# Side-chain swaps in a minibinder against a LytTR family regulator

The site on this target, a LytTR family transcriptional regulator from Cyclobacteriaceae, poses a mixed chemical problem. Its strands and loops expose nonpolar side chains among backbone groups, asparagines and charged residues, so a binder has to cover greasy surface without leaving polar groups buried and unpaired.

Target sequence: MNPKTEVPTKPIQYKVLDNIHPGRIAIPTLEGFEILHVAKILRCEANGNYTKIIYDGNNFPIMVSRQLKCLENALLKSGFLRIHHSHLINPLYIKKILKSEGGQVEMEDGTKIRISKNKDEIIEILFNSFEKI

Starting binder, 69 residues: DKELEQEVDQYVQIGMVVQGQIKEDDPDSIKAYLNLINAVEKFHENKSAERLAKVKEKLEAFQAAIAAQ

Predicted structure:
Amino acid sequence: MNPKTEVPTKPIQYKVLDNIHPGRIAIPTLEGFEILHVAKILRCEANGNYTKIIYDGNNFPIMVSRQLKCLENALLKSGFLRIHHSHLINPLYIKKILKSEGGQVEMEDGTKIRISKNKDEIIEILFNSFEKI
Amino acid sequence: DKELEQEVDQYVQIGMVVQGQIKEDDPDSIKAYLNLINAVEKFHENKSAERLAKVKEKLEAFQAAIAAQ
Repeated sequence: MNPKTEVPTKPIQYKVLDNIHPGRIAIPTLEGFEILHVAKILRCEANGNYTKIIYDGNNFPIMVSRQLKCLENALLKSGFLRIHHSHLINPLYIKKILKSEGGQVEMEDGTKIRISKNKDEIIEILFNSFEKI
Repeated sequence: DKELEQEVDQYVQIGMVVQGQIKEDDPDSIKAYLNLINAVEKFHENKSAERLAKVKEKLEAFQAAIAAQ
């Protein structure tokens, strides 16, 4: 058996540096970056020019020196929904969808958020996102 | 004004470094951190020297709680 007679000799490309690791994001810290699991992010909430990340397993939010829009852009392909000017949510952590006050979402951390941004689009997405019985 | 916002930004940057030092089970450090976050939120709602002073006060309490854990 001669499986190695044609070993490729092409140079090492920096493809690893160009690849986006699905399911992970890098948030800035003073000394570099902290890498988070996207699946553990419940929601992000604006606080002035900063963002609070509510992260599963943490007893306190993670503050980042980025505006909520930056987080929205970074998490767009992961299915996060900007339902309020101050709130970006992970639909995986929705506990309840409430009819009161023109539509609200209750997250698994108990936070209730009124849907006030892109309302018709968000309601359509949520209506189609879950198997209904 | 601009100087108030720059000073709050400095305090928040310190708080972000110190938040990495919270031991997961230390309730006093968590409470002090949450108080700081709230003070920053209140400053952004109404930017004043009084609310800037509150941010500084809560940062100092947070640093003290970390030192005591």

The binder meets the site with two helices and the loop between them. Helix 1 lies against target Tyr50, Leu30 and Met63 through Ser65, the loop touches target Phe60, and helix 2 runs from Phe60 and Pro61 toward target Gly48. All structures are computed, and every effect on binding is judged from a prediction model's scoring of the interface, not from measurement.

## The helices and the target's strands

The first candidate, with phenylalanine in place of Val12 in helix 1, scores about the same as the start. The ring keeps valine's contact with target Tyr50 and reaches Met63. Binder Tyr33 also gains packing on Met63, but binder Ile37 leaves target Pro61. The swap is not kept.

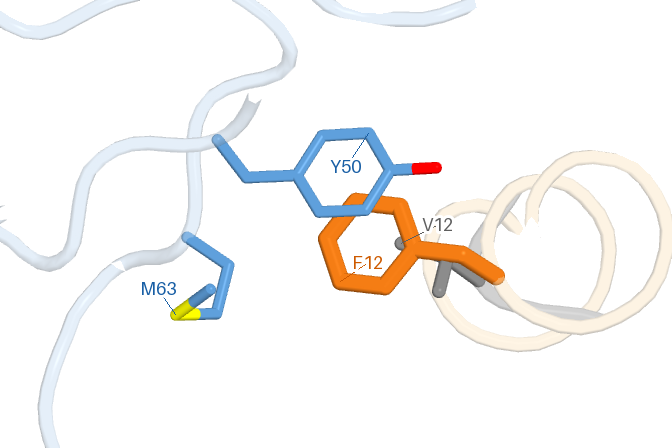
Phenylalanine (orange, new) in place of binder Val12 (gray, old), with target Tyr50 and Met63 (blue). In every panel, a dashed line is a polar contact in that particular model; a bond that most other predictions lack is treated as absent in the text.

Valine in place of Ile37 in helix 2 leaves predicted affinity essentially unchanged. The smaller residue retains target Lys52 and gives up Pro61 and Met63, a loss that its new backbone hydrogen bond to target Asn47 may offset. The start remains the running best.

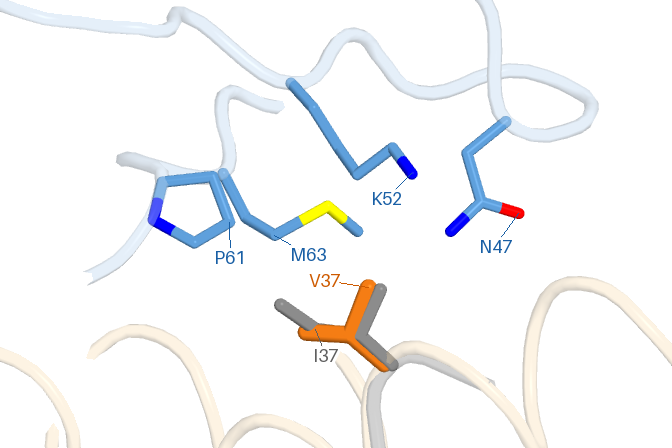
Valine in place of Ile37, with target Asn47, Lys52, Pro61 and Met63.

Asparagine in place of Asn47's helix 2 neighbour, binder His44, is expected to enhance affinity. Histidine rests against target Gly48, whereas the compact amide forms a hydrogen bond with target Asn47, plausibly a better match for this polar edge. This candidate becomes the running best.

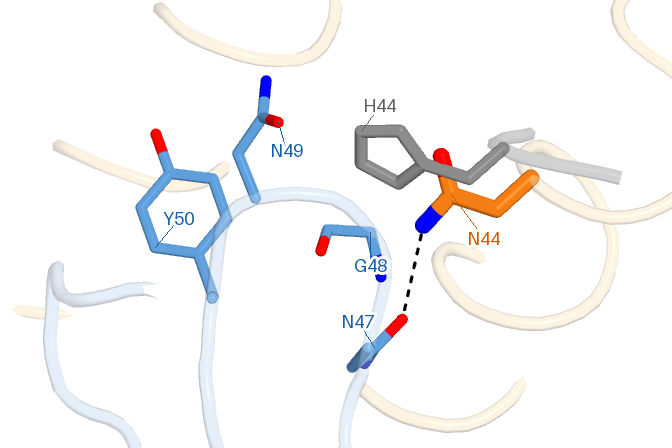
Asparagine in place of His44, with target Asn47, Gly48, Asn49 and Tyr50.

With glutamate in place of Gln13 in helix 1, the score is about level. A glancing contact with target Tyr50 becomes a hydrogen bond without evident benefit, and glutamine stays.

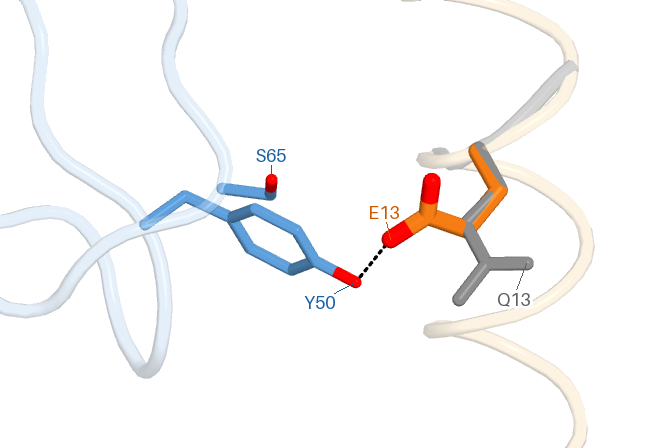
Glutamate in place of Gln13, with target Tyr50 and Ser65.

Aspartate in place of Glu41 in helix 2 is expected to reduce affinity sharply. In the running best, glutamate forms a salt bridge with target Lys52, despite the like charge of target Glu45 nearby. Aspartate only grazes target Asn47 and appears too short to reach the lysine.

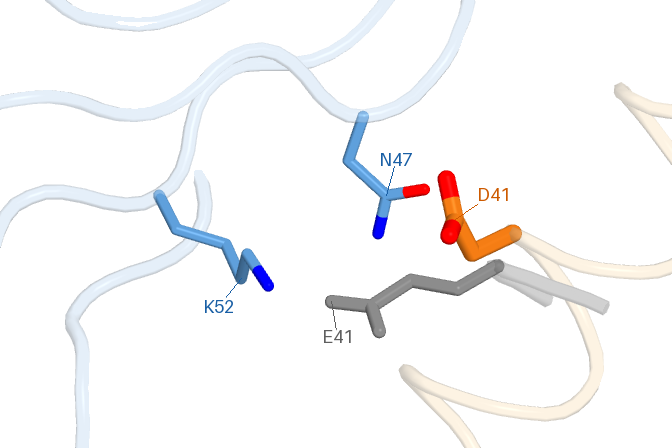
Aspartate in place of Glu41, with target Asn47 and Lys52.

Tyrosine in place of Ile37 is far inferior by the score. Isoleucine fits against target Pro61 and Met63, where a large ring may lack room. The candidate cannot be placed reliably on the target, so that explanation is tentative.

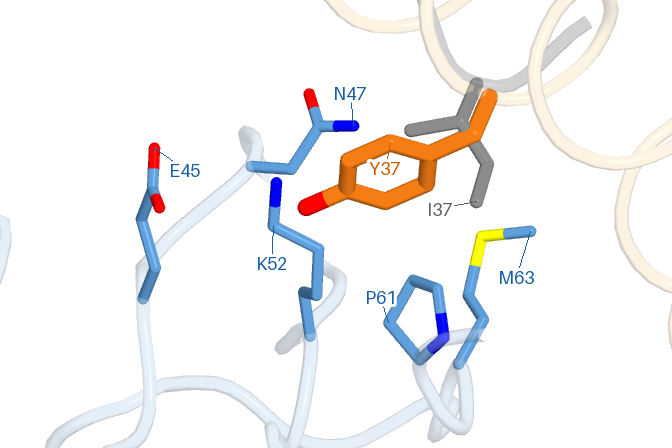
Tyrosine in place of Ile37, with target Glu45, Asn47, Lys52, Pro61 and Met63.

## The target segment from Asn58 to Met63

A candidate with tyrosine in place of Gln19 in helix 1 is expected to have reduced affinity. Glutamine lies against target Met63 and hydrogen-bonds to its backbone. Tyrosine trades these contacts for target Phe60, and binder Tyr33 also loses its bond to the Met63 backbone.

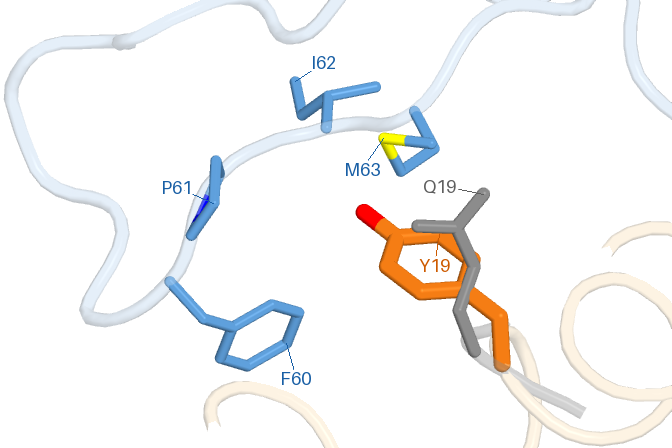
Tyrosine in place of Gln19, with target Phe60 through Met63.

Glutamine in place of Glu24 in the binder's loop is superior by the score and joins Asn44 in the running best. Glutamate offers only a hydrogen bond from its backbone to target Asn59. Glutamine keeps it, adds bonds to target Asn58 and the Asn59 backbone, and nestles against Asn58 and Phe60. Unlike a carboxylate, an amide can donate hydrogen bonds, which probably suits this target loop.

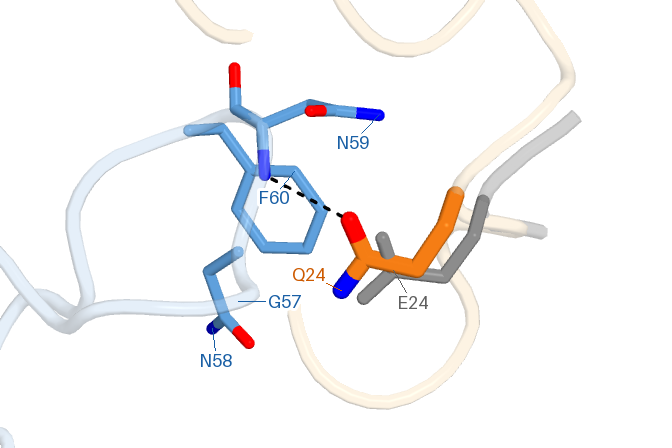
Glutamine in place of Glu24, with target Gly57 through Phe60.

A large reduction in affinity is predicted for isoleucine in place of Gln19. The branched hydrocarbon cannot bond to the backbone of target Met63 and scarcely reaches that residue. The disturbance spreads: binder Met16 leaves target Val64 and Ser65, and binder Gln24 loses its bond to target Asn58.

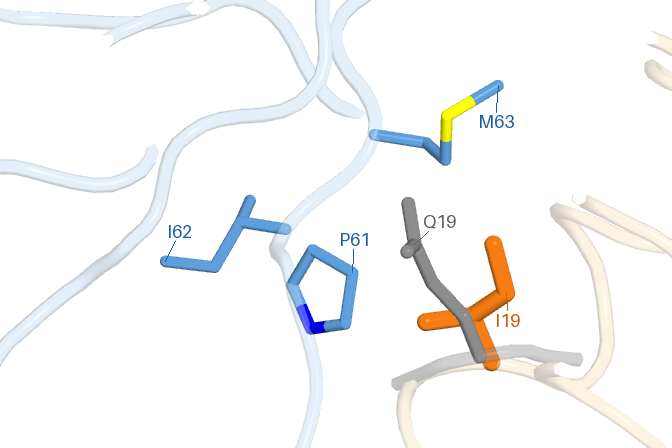
Isoleucine in place of Gln19, with target Pro61, Ile62 and Met63.

Methionine in place of Ile22 together with leucine in place of Gln24 gives a far inferior score. Both loop residues still touch target Phe60, as binder Leu34 now does, but the hydrogen bonds to target Asn58 and Asn59 vanish, and binder Gln19 loses its packing against target Met63. The missing bonds are a likely cause, although the two swaps are not separated.

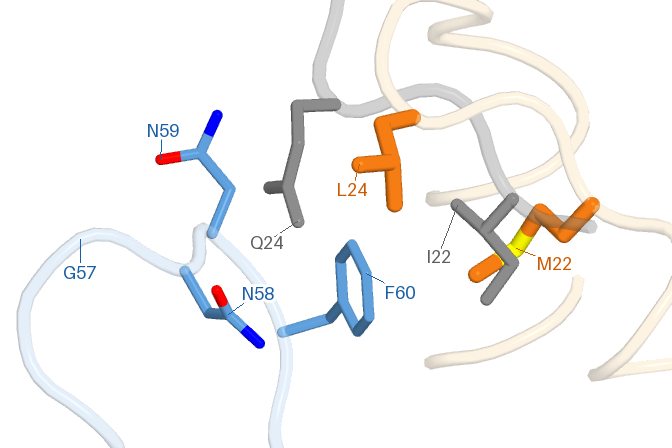
Methionine in place of Ile22 and leucine in place of Gln24, with target Gly57 through Phe60.

Methionine in place of Gln24 is expected to reduce affinity. It preserves contact with target Asn58 and the bond from its own backbone to Asn59, but loses the side-chain hydrogen bonds and the contact with target Phe60. Similar length is apparently no substitute for the amide.

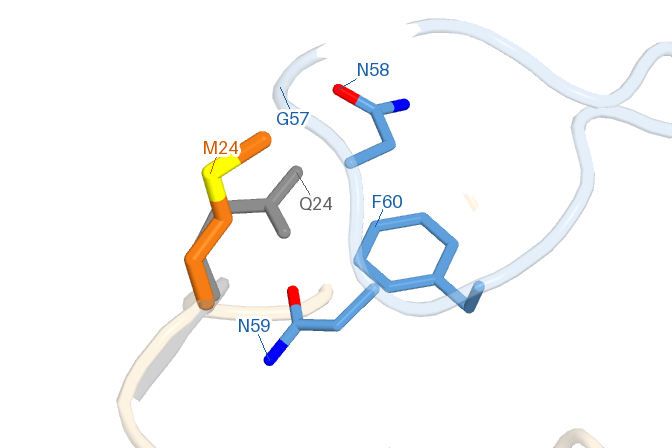
Methionine in place of Gln24, with target Gly57 through Phe60.

By the score, glutamate in place of Ile22 is greatly inferior. Isoleucine covers part of target Phe60, and a charge would plausibly sit poorly against that ring. No dependable arrangement of the complex emerges to confirm this.

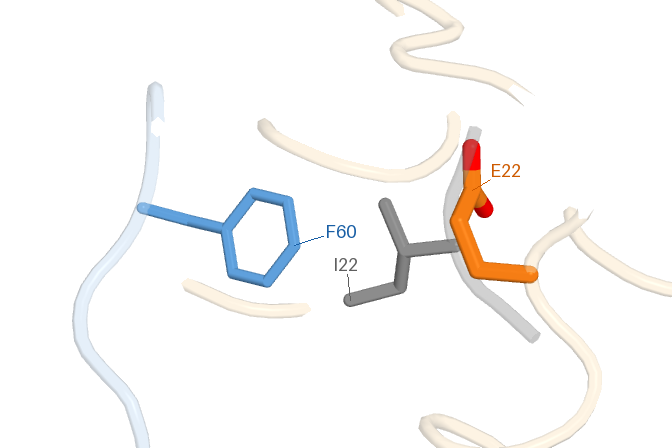
Glutamate in place of Ile22, laid onto the earlier design's pose, with target Phe60.

Isoleucine in place of Tyr33 in helix 2 is expected to reduce affinity greatly. Tyrosine spans target Phe60 and Pro61 and hydrogen-bonds to the backbone of Pro61 and Met63. Isoleucine retains only Phe60, suggesting that this position needs reach and a polar group as well as nonpolar surface.

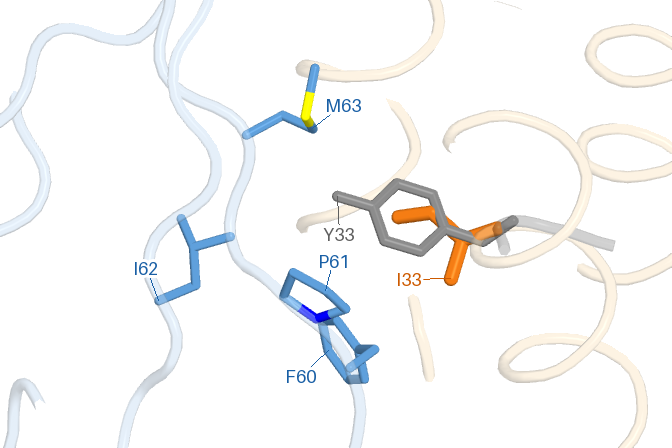
Isoleucine in place of Tyr33, with target Phe60 through Met63.

Combining leucine in place of Gln24 with arginine in place of Tyr33 produces a much inferior score. The pair removes both the amide facing target Asn58 and the ring covering target Phe60 and Pro61. The modelled placement is too uncertain to show what either new residue does.

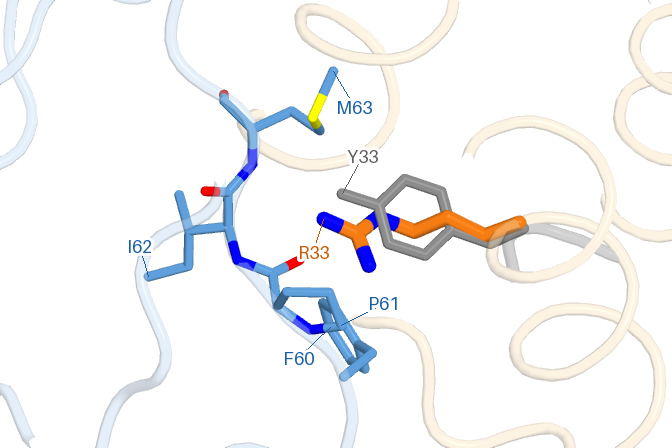
Arginine in place of Tyr33, laid onto the earlier design's pose, with target Phe60 through Met63.

Predicted affinity falls with threonine in place of Ile22. Both residues touch target Phe60, so the contacts alone do not explain the drop. A smaller, more polar side chain may cover the ring less well.

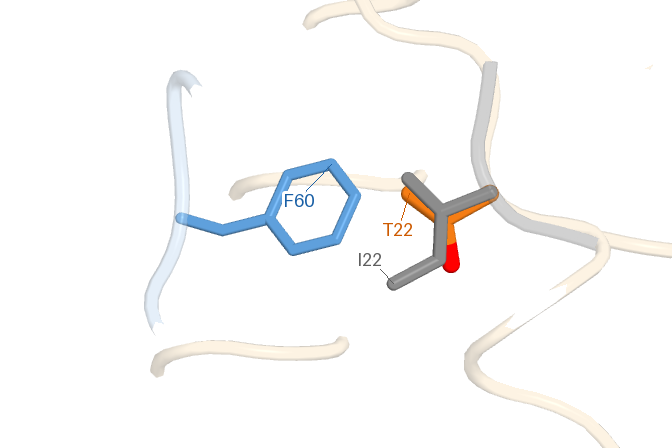
Threonine in place of Ile22, with target Phe60.

Histidine in place of Gln19 scores far below the running best. Like tyrosine, it settles against target Phe60 and forfeits the Met63 backbone bond. Binder Met16 also loses target Tyr50, and binder Gln24 loses target Asn58. Every replacement tried for Gln19 lacks that backbone bond, which points to it as an anchor.

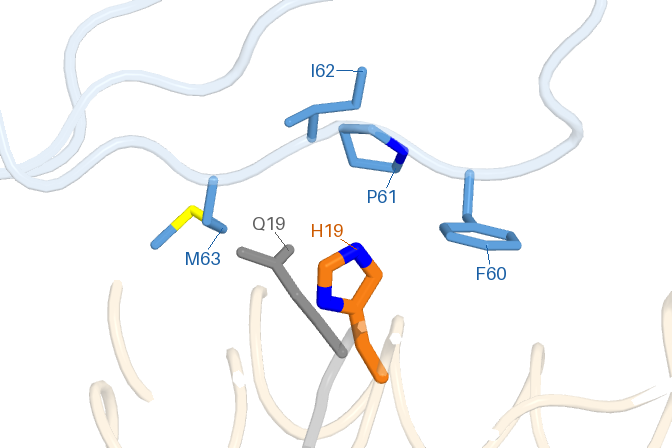
Histidine in place of Gln19, with target Phe60 through Met63.

## The nonpolar surface around target Tyr50, Phe60 and Met63

Isoleucine in place of Met16 in helix 1 is expected to enhance affinity. Both side chains lie against target Tyr50, Met63, Val64 and Ser65, so no new contact accounts for the gain. The less flexible isoleucine may simply fit more snugly. It is carried forward with Gln24 and Asn44.

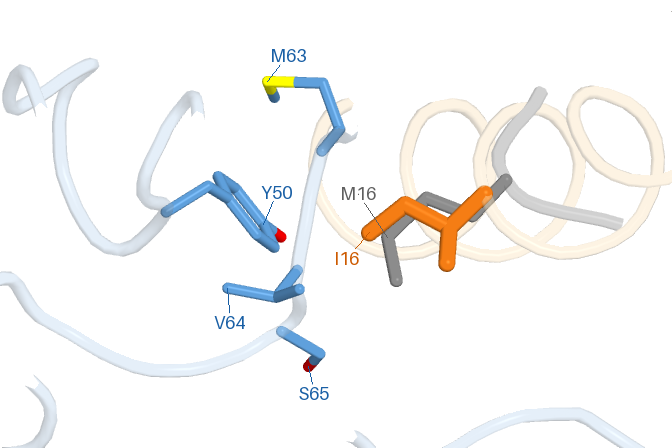
Isoleucine in place of Met16, with target Tyr50, Met63, Val64 and Ser65.

Serine in place of Ile30 and tryptophan in place of Tyr33, both in helix 2, are together superior by the score, and both are kept. Serine maintains isoleucine's contact with target Phe60. Tryptophan retains Phe60 and the hydrogen bond to the target's Pro61 backbone, shifts its other packing from Pro61 to Met63, and gives up the Met63 backbone bond. Its broad ring and NH donor plausibly suit this surface, but neither swap can be credited alone.

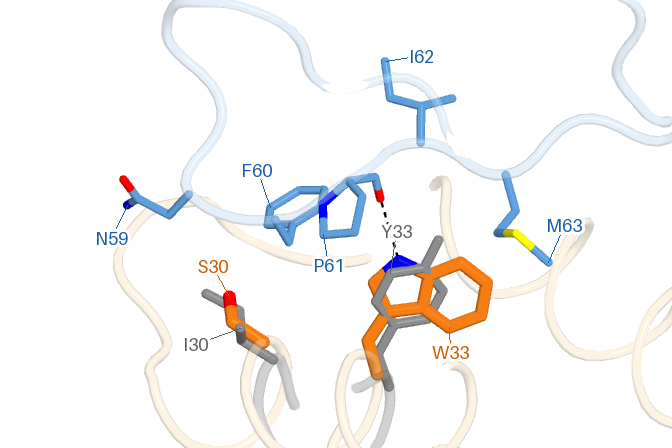
Serine in place of Ile30 and tryptophan in place of Tyr33, with target Asn59 through Met63.

## The interface as a whole

The best design overall carries Ile16, Gln24, Ser30, Trp33 and Asn44, and it is far superior to the start by the score, with a confidently predicted interface.

Final sequence: DKELEQEVDQYVQIGIVVQGQIKQDDPDSSKAWLNLINAVEKFNENKSAERLAKVKEKLEAFQAAIAAQ

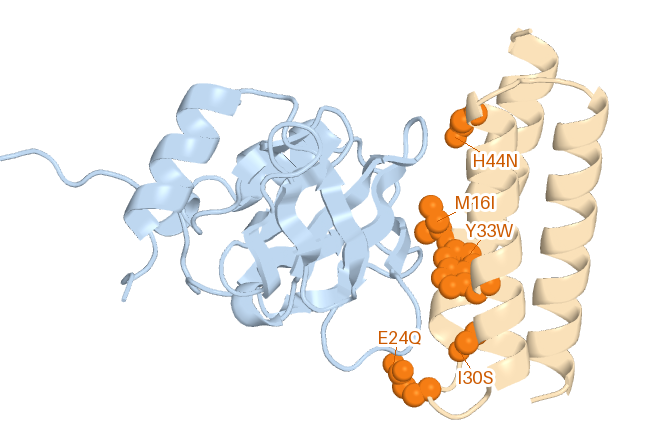
The final complex, with the target in pale blue, the binder in pale orange and the side chains that differ from the start as orange spheres.

The predictions favor a binder with well-fitted nonpolar side chains at the center: isoleucine at position 16 against target Tyr50 and Met63, isoleucine at 22 against Phe60, and isoleucine or valine at 37. At binder position 33 they favor an aromatic residue that can hydrogen-bond to the target's Pro61 backbone, either tyrosine or, alongside Ser30, tryptophan. Around this center they favor amides, with binder Gln19 at the target's Met63 backbone, Gln24 at target Asn58 and Asn59, and Asn44 at target Asn47. Binder Glu41 supplies the reach for a salt bridge to target Lys52.

The same predictions argue against rings or a branched hydrocarbon at binder position 19, polar or charged residues at 22, nonpolar replacements at 24, loss of the ring at 33, tyrosine at 37 and a shorter acid at 41. The added contacts tried at positions 12 and 13 bring no expected gain.